A cysteine in the tail of the Pseudomonas His-Xaa-Ser system protein HxsD marked one end of the target site, which ran back along a helical stretch of leucines and arginines. A 94-residue minibinder lay against it through its second and third helices.

Target sequence: MNWPVIMHVCEAAYPLGVVQRAAYSLADTLAIEVSVETGQVKLSIFPSQDQLTLPSARVRPLVMHHLNDFALRNHINRETAGLREVLARAALTGCGLPQ

Starting binder: SVEEGLEKIREKFKEAQKKQAERAKGLPPSVREYFVEILAEVGEGIEANIAKIKNAKDPEERERALKKLSEVVDFLIETLEIFLNKILEYVKEN

Folding the sequences together gives this model.
């Protein structure tokens, strides 16, 4: 037994929101405590249940996979924010009829 | 008729949405979810405008609003295509 698994990730690459979304996505398997330290985000990782089918050696790769997935989504959100605003404004003004 | 025009608009957007969602299936899960959320939000906006037109009483106002909505939906479909292409390109490079 080697819990908790402790991970530190750079806050610049993995902002708190990214880490929290990744943690939520894994909640069925892993209970992840998230805290912010100077320039870093600390993950303290526990099993969600008393019996975990996931080998402990697979925990870090699994968490990194989810972190990278949500980091990519976050970057894309930033790069597409202007287009998203254009879409939202056009849909709201729509047919020109008042509410 | 205005009712026929509204249904054509709805069908046009649904067809575009289906094609765009299919293209999005190759994206990483959280990125696909992001795009699908945007598709759904735009679709909700379109349905809200359809409802406004259906409830408008002035026939000339309804015809102008129908024409305007058709133009906006064409713009939305085109802009969503640009949006999707940008996402696909970025994922390919990373």
């Amino acid at each position: 037994m080697n819990w908790p698994v402790i991970m530190h990730v750079c806050e610049a690459a993995y902002p708190l929101g990214v880490v929290q979304r990744a943690a939520y996505s894994l909640a069925d398997t892993l209970a992840i405590e998230v805290s912010v330290e100077t320039g870093q985000v600390k993950l303290s990782i526990f099993p969600s249940q008393d019996q975990l089918t996931l080998p402990s050696a697979r925990v870090r790769p699994l968490v990194m996979h989810h972190l990278n997935d949500f980091a990519l989504r976050n970057h894309i959100n930033r790069e597409t924010a202007g287009l998203r605003e254009v879409l939202a404004r056009a849909a709201l003004t729509g047919c020109g009829l008042p509410q | 008729s205005v009712e026929e025009g509204l249904e054509k608009i709805r069908e046009k957007f649904k067809e575009a949405q289906k094609k765009q969602a299919e293209r999005a299936k190759g994206l990483p899960p959280s990125v696909r979810e992001y795009f699908v959320e945007i598709l759904a939000e735009v679709g909700e906006g379109i349905e809200a405008n359809i409802a406004k037109i259906k409830n408008a009483k002035d026939p000339e106002e309804r015809e102008r609003a129908l024409k305007k909505l058709s133009e906006v939906v064409d713009f939305l479909i085109e802009t969503l295509e640009i949006f999707l292409n940008k996402i696909l390109e970025y994922v390919k490079e990373n």

Every structure and outcome here was a computer prediction, not a laboratory measurement. Each trial edited the binder and was compared with the baseline, the best design up to that point.

## Trial 1: positions 30 and 34

With isoleucine in place of Ser30 and tryptophan in place of Tyr34, both in helix 2, predicted binding ended up worse. Hydrogen bonds from Ser30 to target Asp69 and Arg73, and from Tyr34 to target Asn77 and Thr80, disappeared, as did salt bridges to Arg73. Bulkier side chains without hydroxyls apparently suited this polar patch poorly.

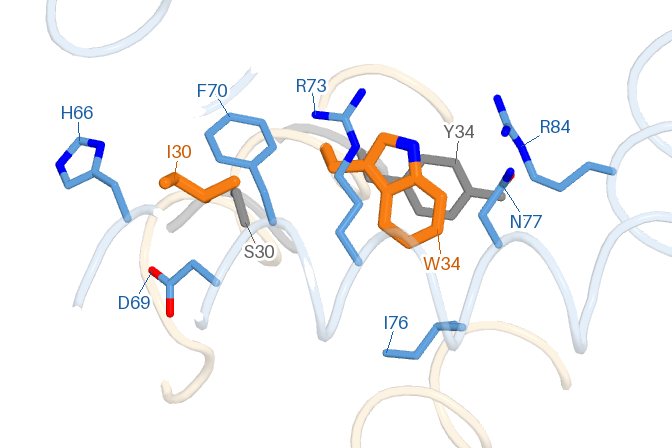
Isoleucine in place of Ser30 and tryptophan in place of Tyr34 near target Asp69, Arg73 and Asn77, with old side chains gray, new ones orange and target residues blue. Each close-up shows one of several predicted models, with close polar atoms joined by dashes; the description keeps to bonds found in a majority of the models.

## Trial 2: positions 34 and 76

Arginine in place of Tyr34, with tryptophan in place of Leu76, made a far weaker binder by the model's reckoning. No reliable pose emerged. Arginine may have been repelled by target Arg73, or tryptophan may have crowded target Leu87 and Ala91, where leucine had fitted.

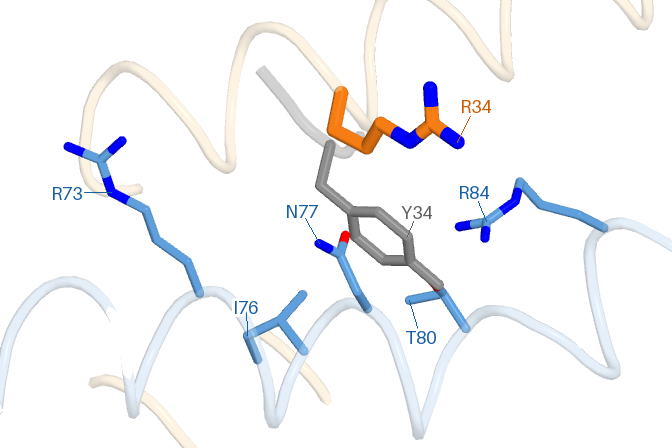
Arginine in place of Tyr34, with target Arg73, Asn77 and Arg84.

## Trial 3: positions 34 and 49

For arginine in place of Tyr34 and histidine in place of Asn49, the computed verdict was much worsened binding. Again the placement was uncertain. The shared arginine was suspect, but Asn49's hydrogen bonds to the target backbone at Ala91 and Cys95 were also at stake.

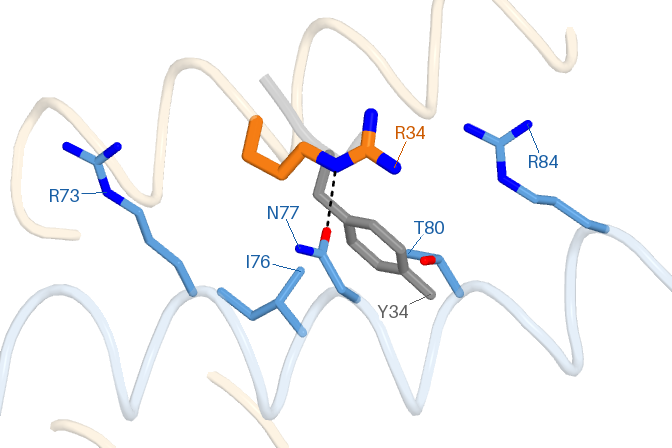
Arginine in place of Tyr34, with target Ile76, Asn77 and Thr80.

## Trial 4: position 56

The binder bearing glutamate in place of Ala56 was predicted to stick about as well as the baseline. The longer loop residue reached target Leu97, which alanine had only grazed, while binder Glu61 lost that contact. The edit was not kept.

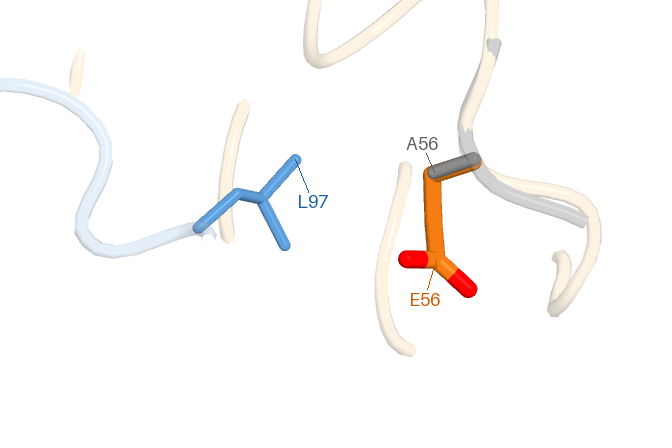
Glutamate in place of Ala56, with target Leu97.

## Trial 5: positions 86 and 91

With leucine in place of Lys86 and tyrosine in place of Val91, modelled binding declined. In helix 3, leucine largely gave up lysine's contact with target Leu83, while tyrosine settled against target Leu72. This exchange did not clearly explain the decline.

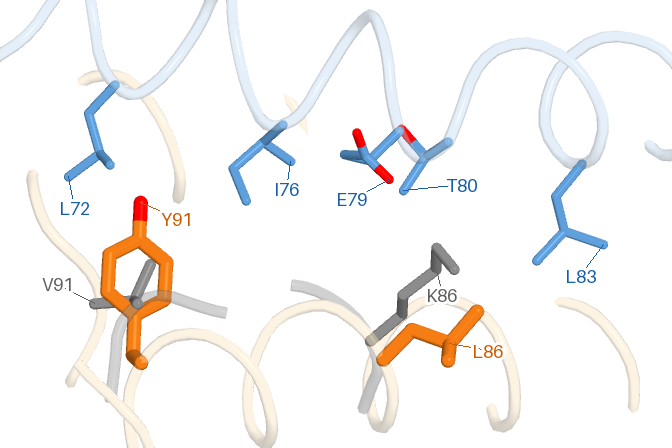
Leucine in place of Lys86 and tyrosine in place of Val91, with target Leu72 and Leu83.

## Trial 6: positions 65 and 82

The model judged the variant with glutamate in place of Ala65 and phenylalanine in place of Ile82 weaker than the baseline. Phenylalanine gained packing against target Leu83, but glutamate lost alanine's contact with target Leu97, and binder Asn49 lost its hydrogen bond to Cys95. A loosened hold on the tail was a plausible cause.

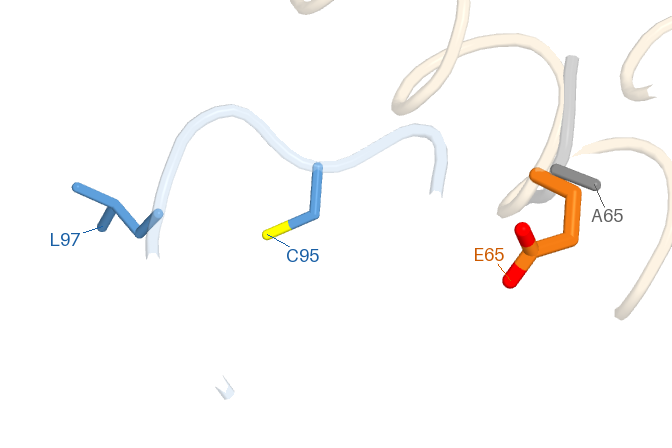
Glutamate in place of Ala65, with target Cys95 and Leu97.

## Trial 7: positions 42 and 52

Isoleucine in place of Val42 and glutamine in place of Lys52 left predicted binding steady. From helix 2, isoleucine reached target Leu87 and Ala91, while glutamine traded lysine's packing along the tail for a hydrogen bond to target Pro98's backbone. Neither was kept.

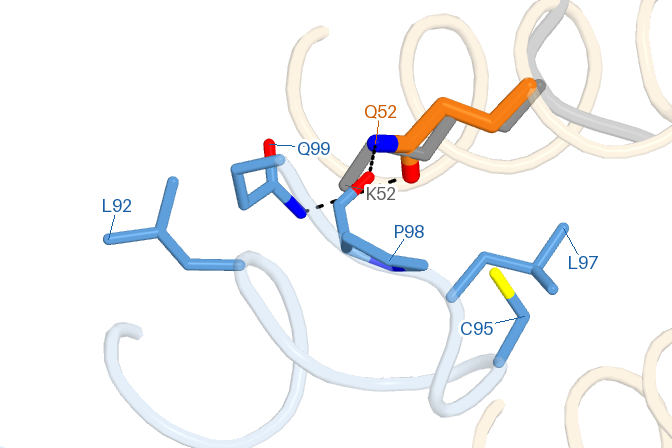
Glutamine in place of Lys52, with target Cys95, Leu97 and Pro98.

## Trial 8: positions 72 and 91

Bearing asparagine in place of Val72 and proline in place of Val91, the binder was expected to stick far worse. The model could not place it confidently. Proline may have disrupted helix 3, and polar asparagine may have fitted poorly where valine had met target Ala90 and Gly94.

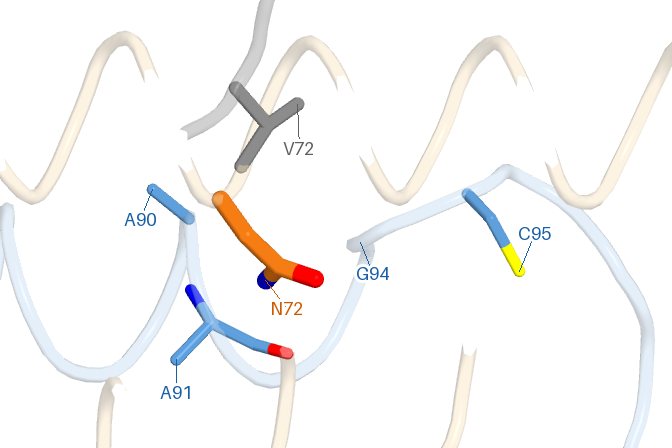
Asparagine in place of Val72, laid onto the earlier design's pose, with target Ala90 and Gly94.

## Trial 9: position 90

With leucine in place of Tyr90, the binder ended up binding better in the prediction. Tyrosine had touched target Leu72, His75 and Ile76, hydrogen-bonding to His75. Leucine lay against Ile76 and Glu79 instead, and binder Asn94 reached Leu72. A compact hydrophobic fit seemed to outweigh the hydrogen bond. This variant became the baseline.

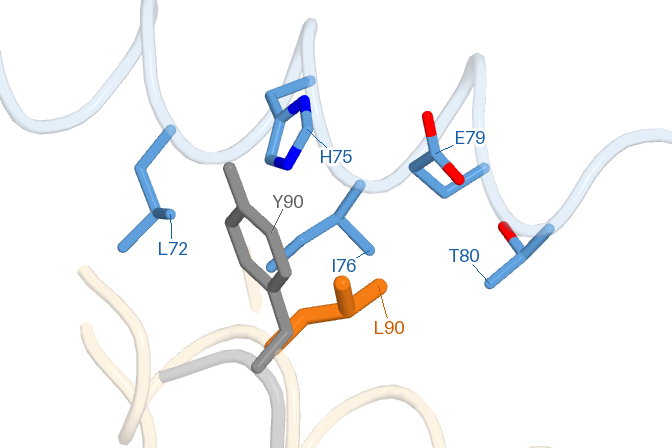
Leucine in place of Tyr90, with target His75, Ile76 and Glu79.

## Trial 10: positions 33 and 83

Aspartate in place of Glu33, with leucine in place of Phe83, gave a stronger binder by the model's estimate. The shorter acid lost the salt bridge to target Arg73. Leucine kept target Thr80 and Leu83 but released Arg84 and Leu87. These losses did not explain the gain. Both edits were carried forward.

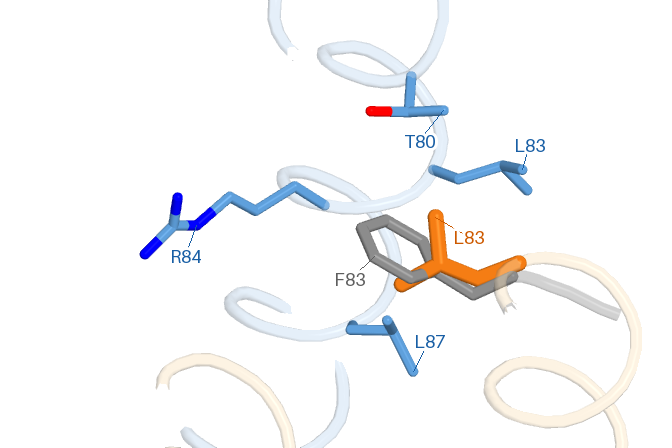
Leucine in place of Phe83, with target Thr80, Leu83, Arg84 and Leu87.

## Trial 11: positions 31 and 83

Isoleucine in place of Val31 and valine in place of Leu83 worsened computed binding. Isoleucine kept the same target partners, Leu72, Arg73 and Ile76, but neighboring Ser30 lost a backbone hydrogen bond to target Asp69. Valine missed target Thr80, perhaps being too short.

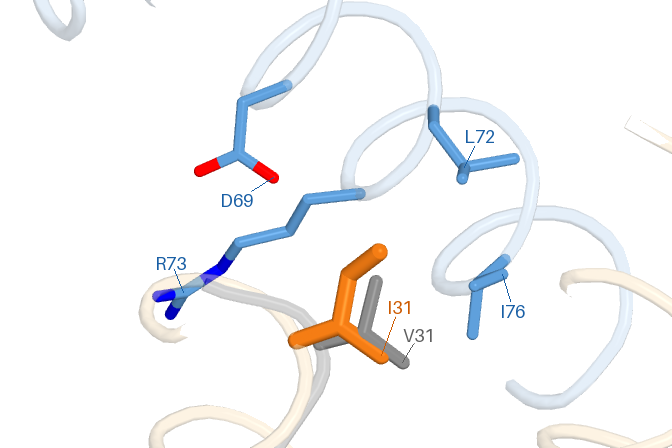
Isoleucine in place of Val31, with target Leu72, Arg73 and Ile76.

## Trial 12: position 52

The binder with leucine in place of Lys52 was modelled to hold as well as the baseline. Both residues rested on target Cys95, Leu97 and Gln99, suggesting that lysine's charge mattered little. Lysine stayed.

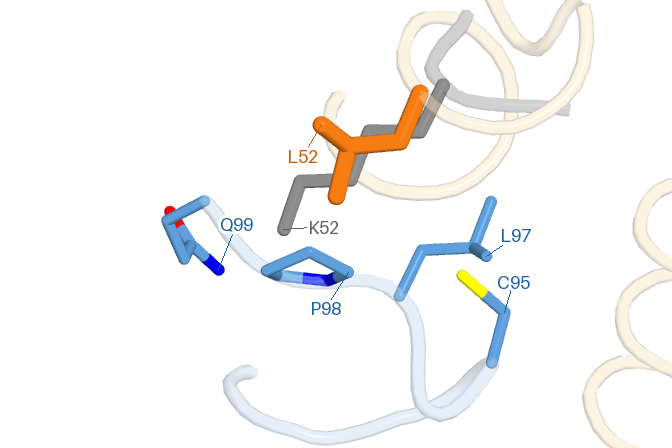
Leucine in place of Lys52, with target Cys95, Leu97 and Gln99.

## Trial 13: positions 30 and 72

With alanine in place of Ser30 and threonine in place of Val72, predicted binding came out better. Alanine lacked serine's hydroxyl but retained backbone hydrogen bonds to target Asp69 and Arg73. Threonine, shaped like valine, met target Ala90 and added a hydrogen bond to Gly94's backbone, as did binder Asn49. These bonds may have steadied the tail. Both edits entered the baseline.

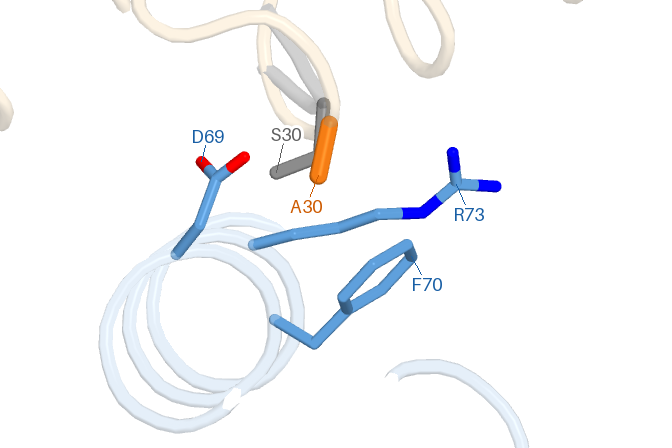
Alanine in place of Ser30, with target Asp69, Phe70 and Arg73.

## Trial 14: positions 30 and 83

Serine in place of Ala30 and phenylalanine in place of Leu83 produced what the model reckoned a weaker binder. These reversions restored the hydroxyl's bond to target Asp69 and the ring's contacts with target Arg84 and Leu87. Despite those contacts, at least one of the smaller residues was evidently preferable.

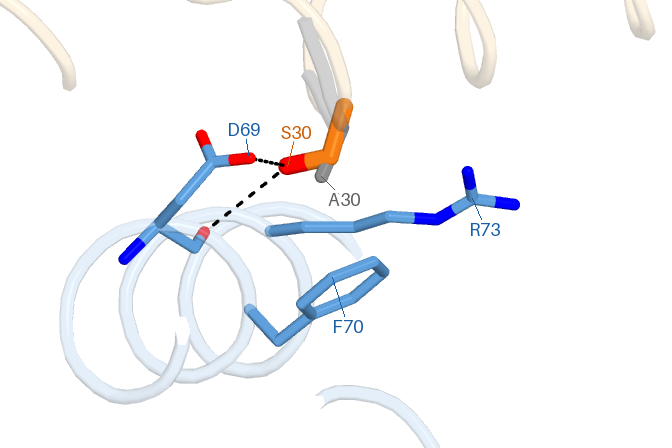
Serine in place of Ala30, with target Asp69, Phe70 and Arg73.

## Trial 15: position 65

For glycine in place of Ala65, the predicted verdict was steady binding. Without the methyl group, this helix 3 residue only brushed target Leu97, so that packing seemed dispensable. Alanine remained.

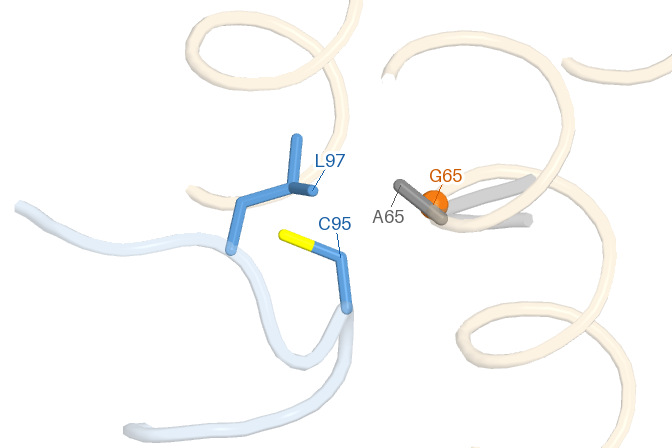
Glycine in place of Ala65, with target Cys95 and Leu97.

## Trial 16: position 33

Carrying glutamine in place of Asp33, the binder was expected to stick as well as before. Both side chains scarcely reached target Arg73, which may explain why the charge made little difference. Aspartate was retained.

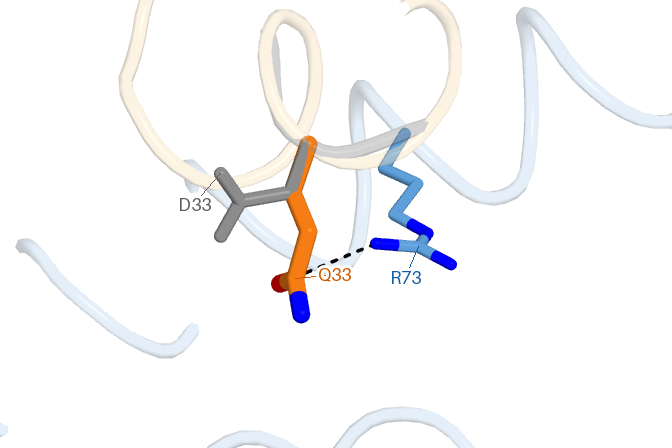
Glutamine in place of Asp33, with target Arg73.

## Trial 17: positions 52 and 94

With valine in place of Lys52 and arginine in place of Asn94, modelled binding ended up about the same. Valine preserved the tail contacts, and arginine, at the binder's C-terminus, added a hydrogen bond to target His75 without evident benefit. Neither was adopted.

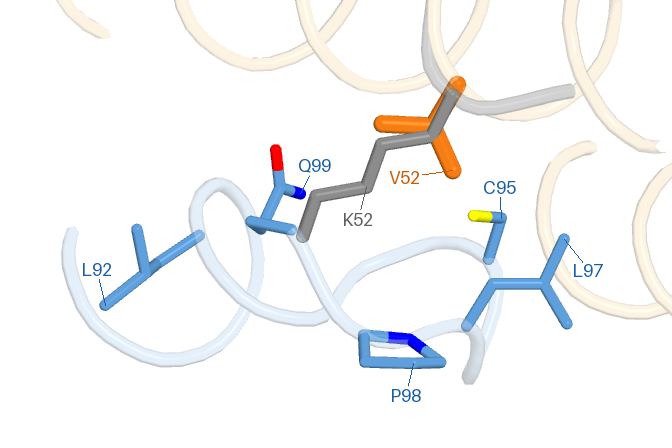
Valine in place of Lys52, with target Cys95, Leu97 and Gln99.

## Trial 18: position 80

Arginine in place of Leu80 gave as good a binder as the baseline, by the model's reckoning. It still lay against target Leu87, presumably through the nonpolar part of its side chain. Leucine stayed.

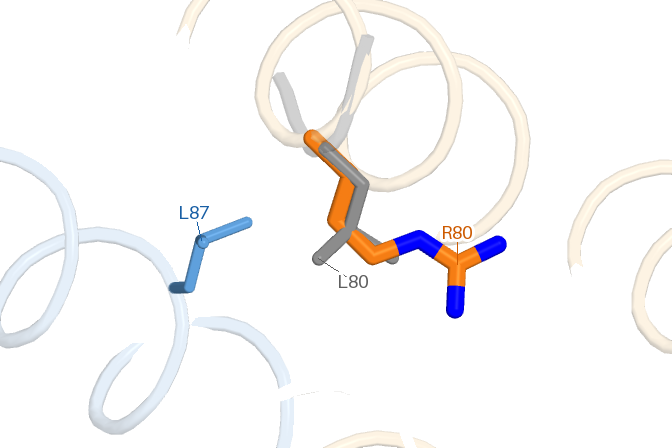
Arginine in place of Leu80, with target Leu87.

## Trial 19: positions 38 and 86

Methionine in place of Ile38 and asparagine in place of Lys86 held computed binding steady. Methionine kept contact with target Arg84 and added Leu87, while position 86 remained marginal to the interface. Neither was kept.

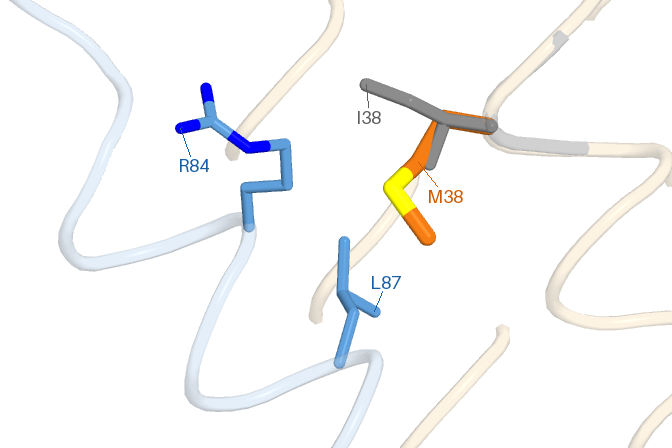
Methionine in place of Ile38, with target Arg84 and Leu87.

## The resulting design

The best design came from trial 13 and was predicted to bind far better than the start, with a confidently modelled interface. It carried Ala30, Asp33, Thr72, Leu83 and Leu90.

Final binder: SVEEGLEKIREKFKEAQKKQAERAKGLPPAVRDYFVEILAEVGEGIEANIAKIKNAKDPEERERALKKLSETVDFLIETLEILLNKILELVKEN

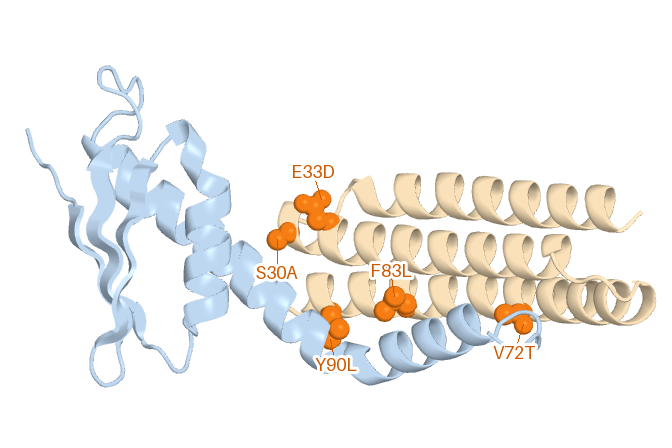
The whole final complex, with the target pale blue, the binder pale orange and side chains differing from the start as orange spheres.

## What the target wanted

The predictions favored polar anchors around a hydrophobic center. At one end, binder Ala30 sat against target Asp69 and Arg73, Glu37 paired with Arg73, and Tyr34 hydrogen-bonded to Asn77 and Thr80. At the other, binder Asn49 and Thr72 bonded to the backbone around target Gly94.

Between them, binder Val31, Phe75, Leu76 and Ile87 supplied nonpolar packing, though their individual importance was never isolated. Leucine was favored over tyrosine at binder position 90, the only gain from a single edit. Small Ala30, midsized Leu83 and hydroxyl-bearing Thr72 were supported only in paired edits. Binder positions 33, 52, 56 and 80 tolerated changes of charge.

The predictions argued against replacing binder Tyr34, especially with arginine, and against combining Asn72 with a proline in helix 3. Edit pairs that introduced a large aromatic residue all fared worse, and extra contacts alone were no guarantee of stronger predicted binding.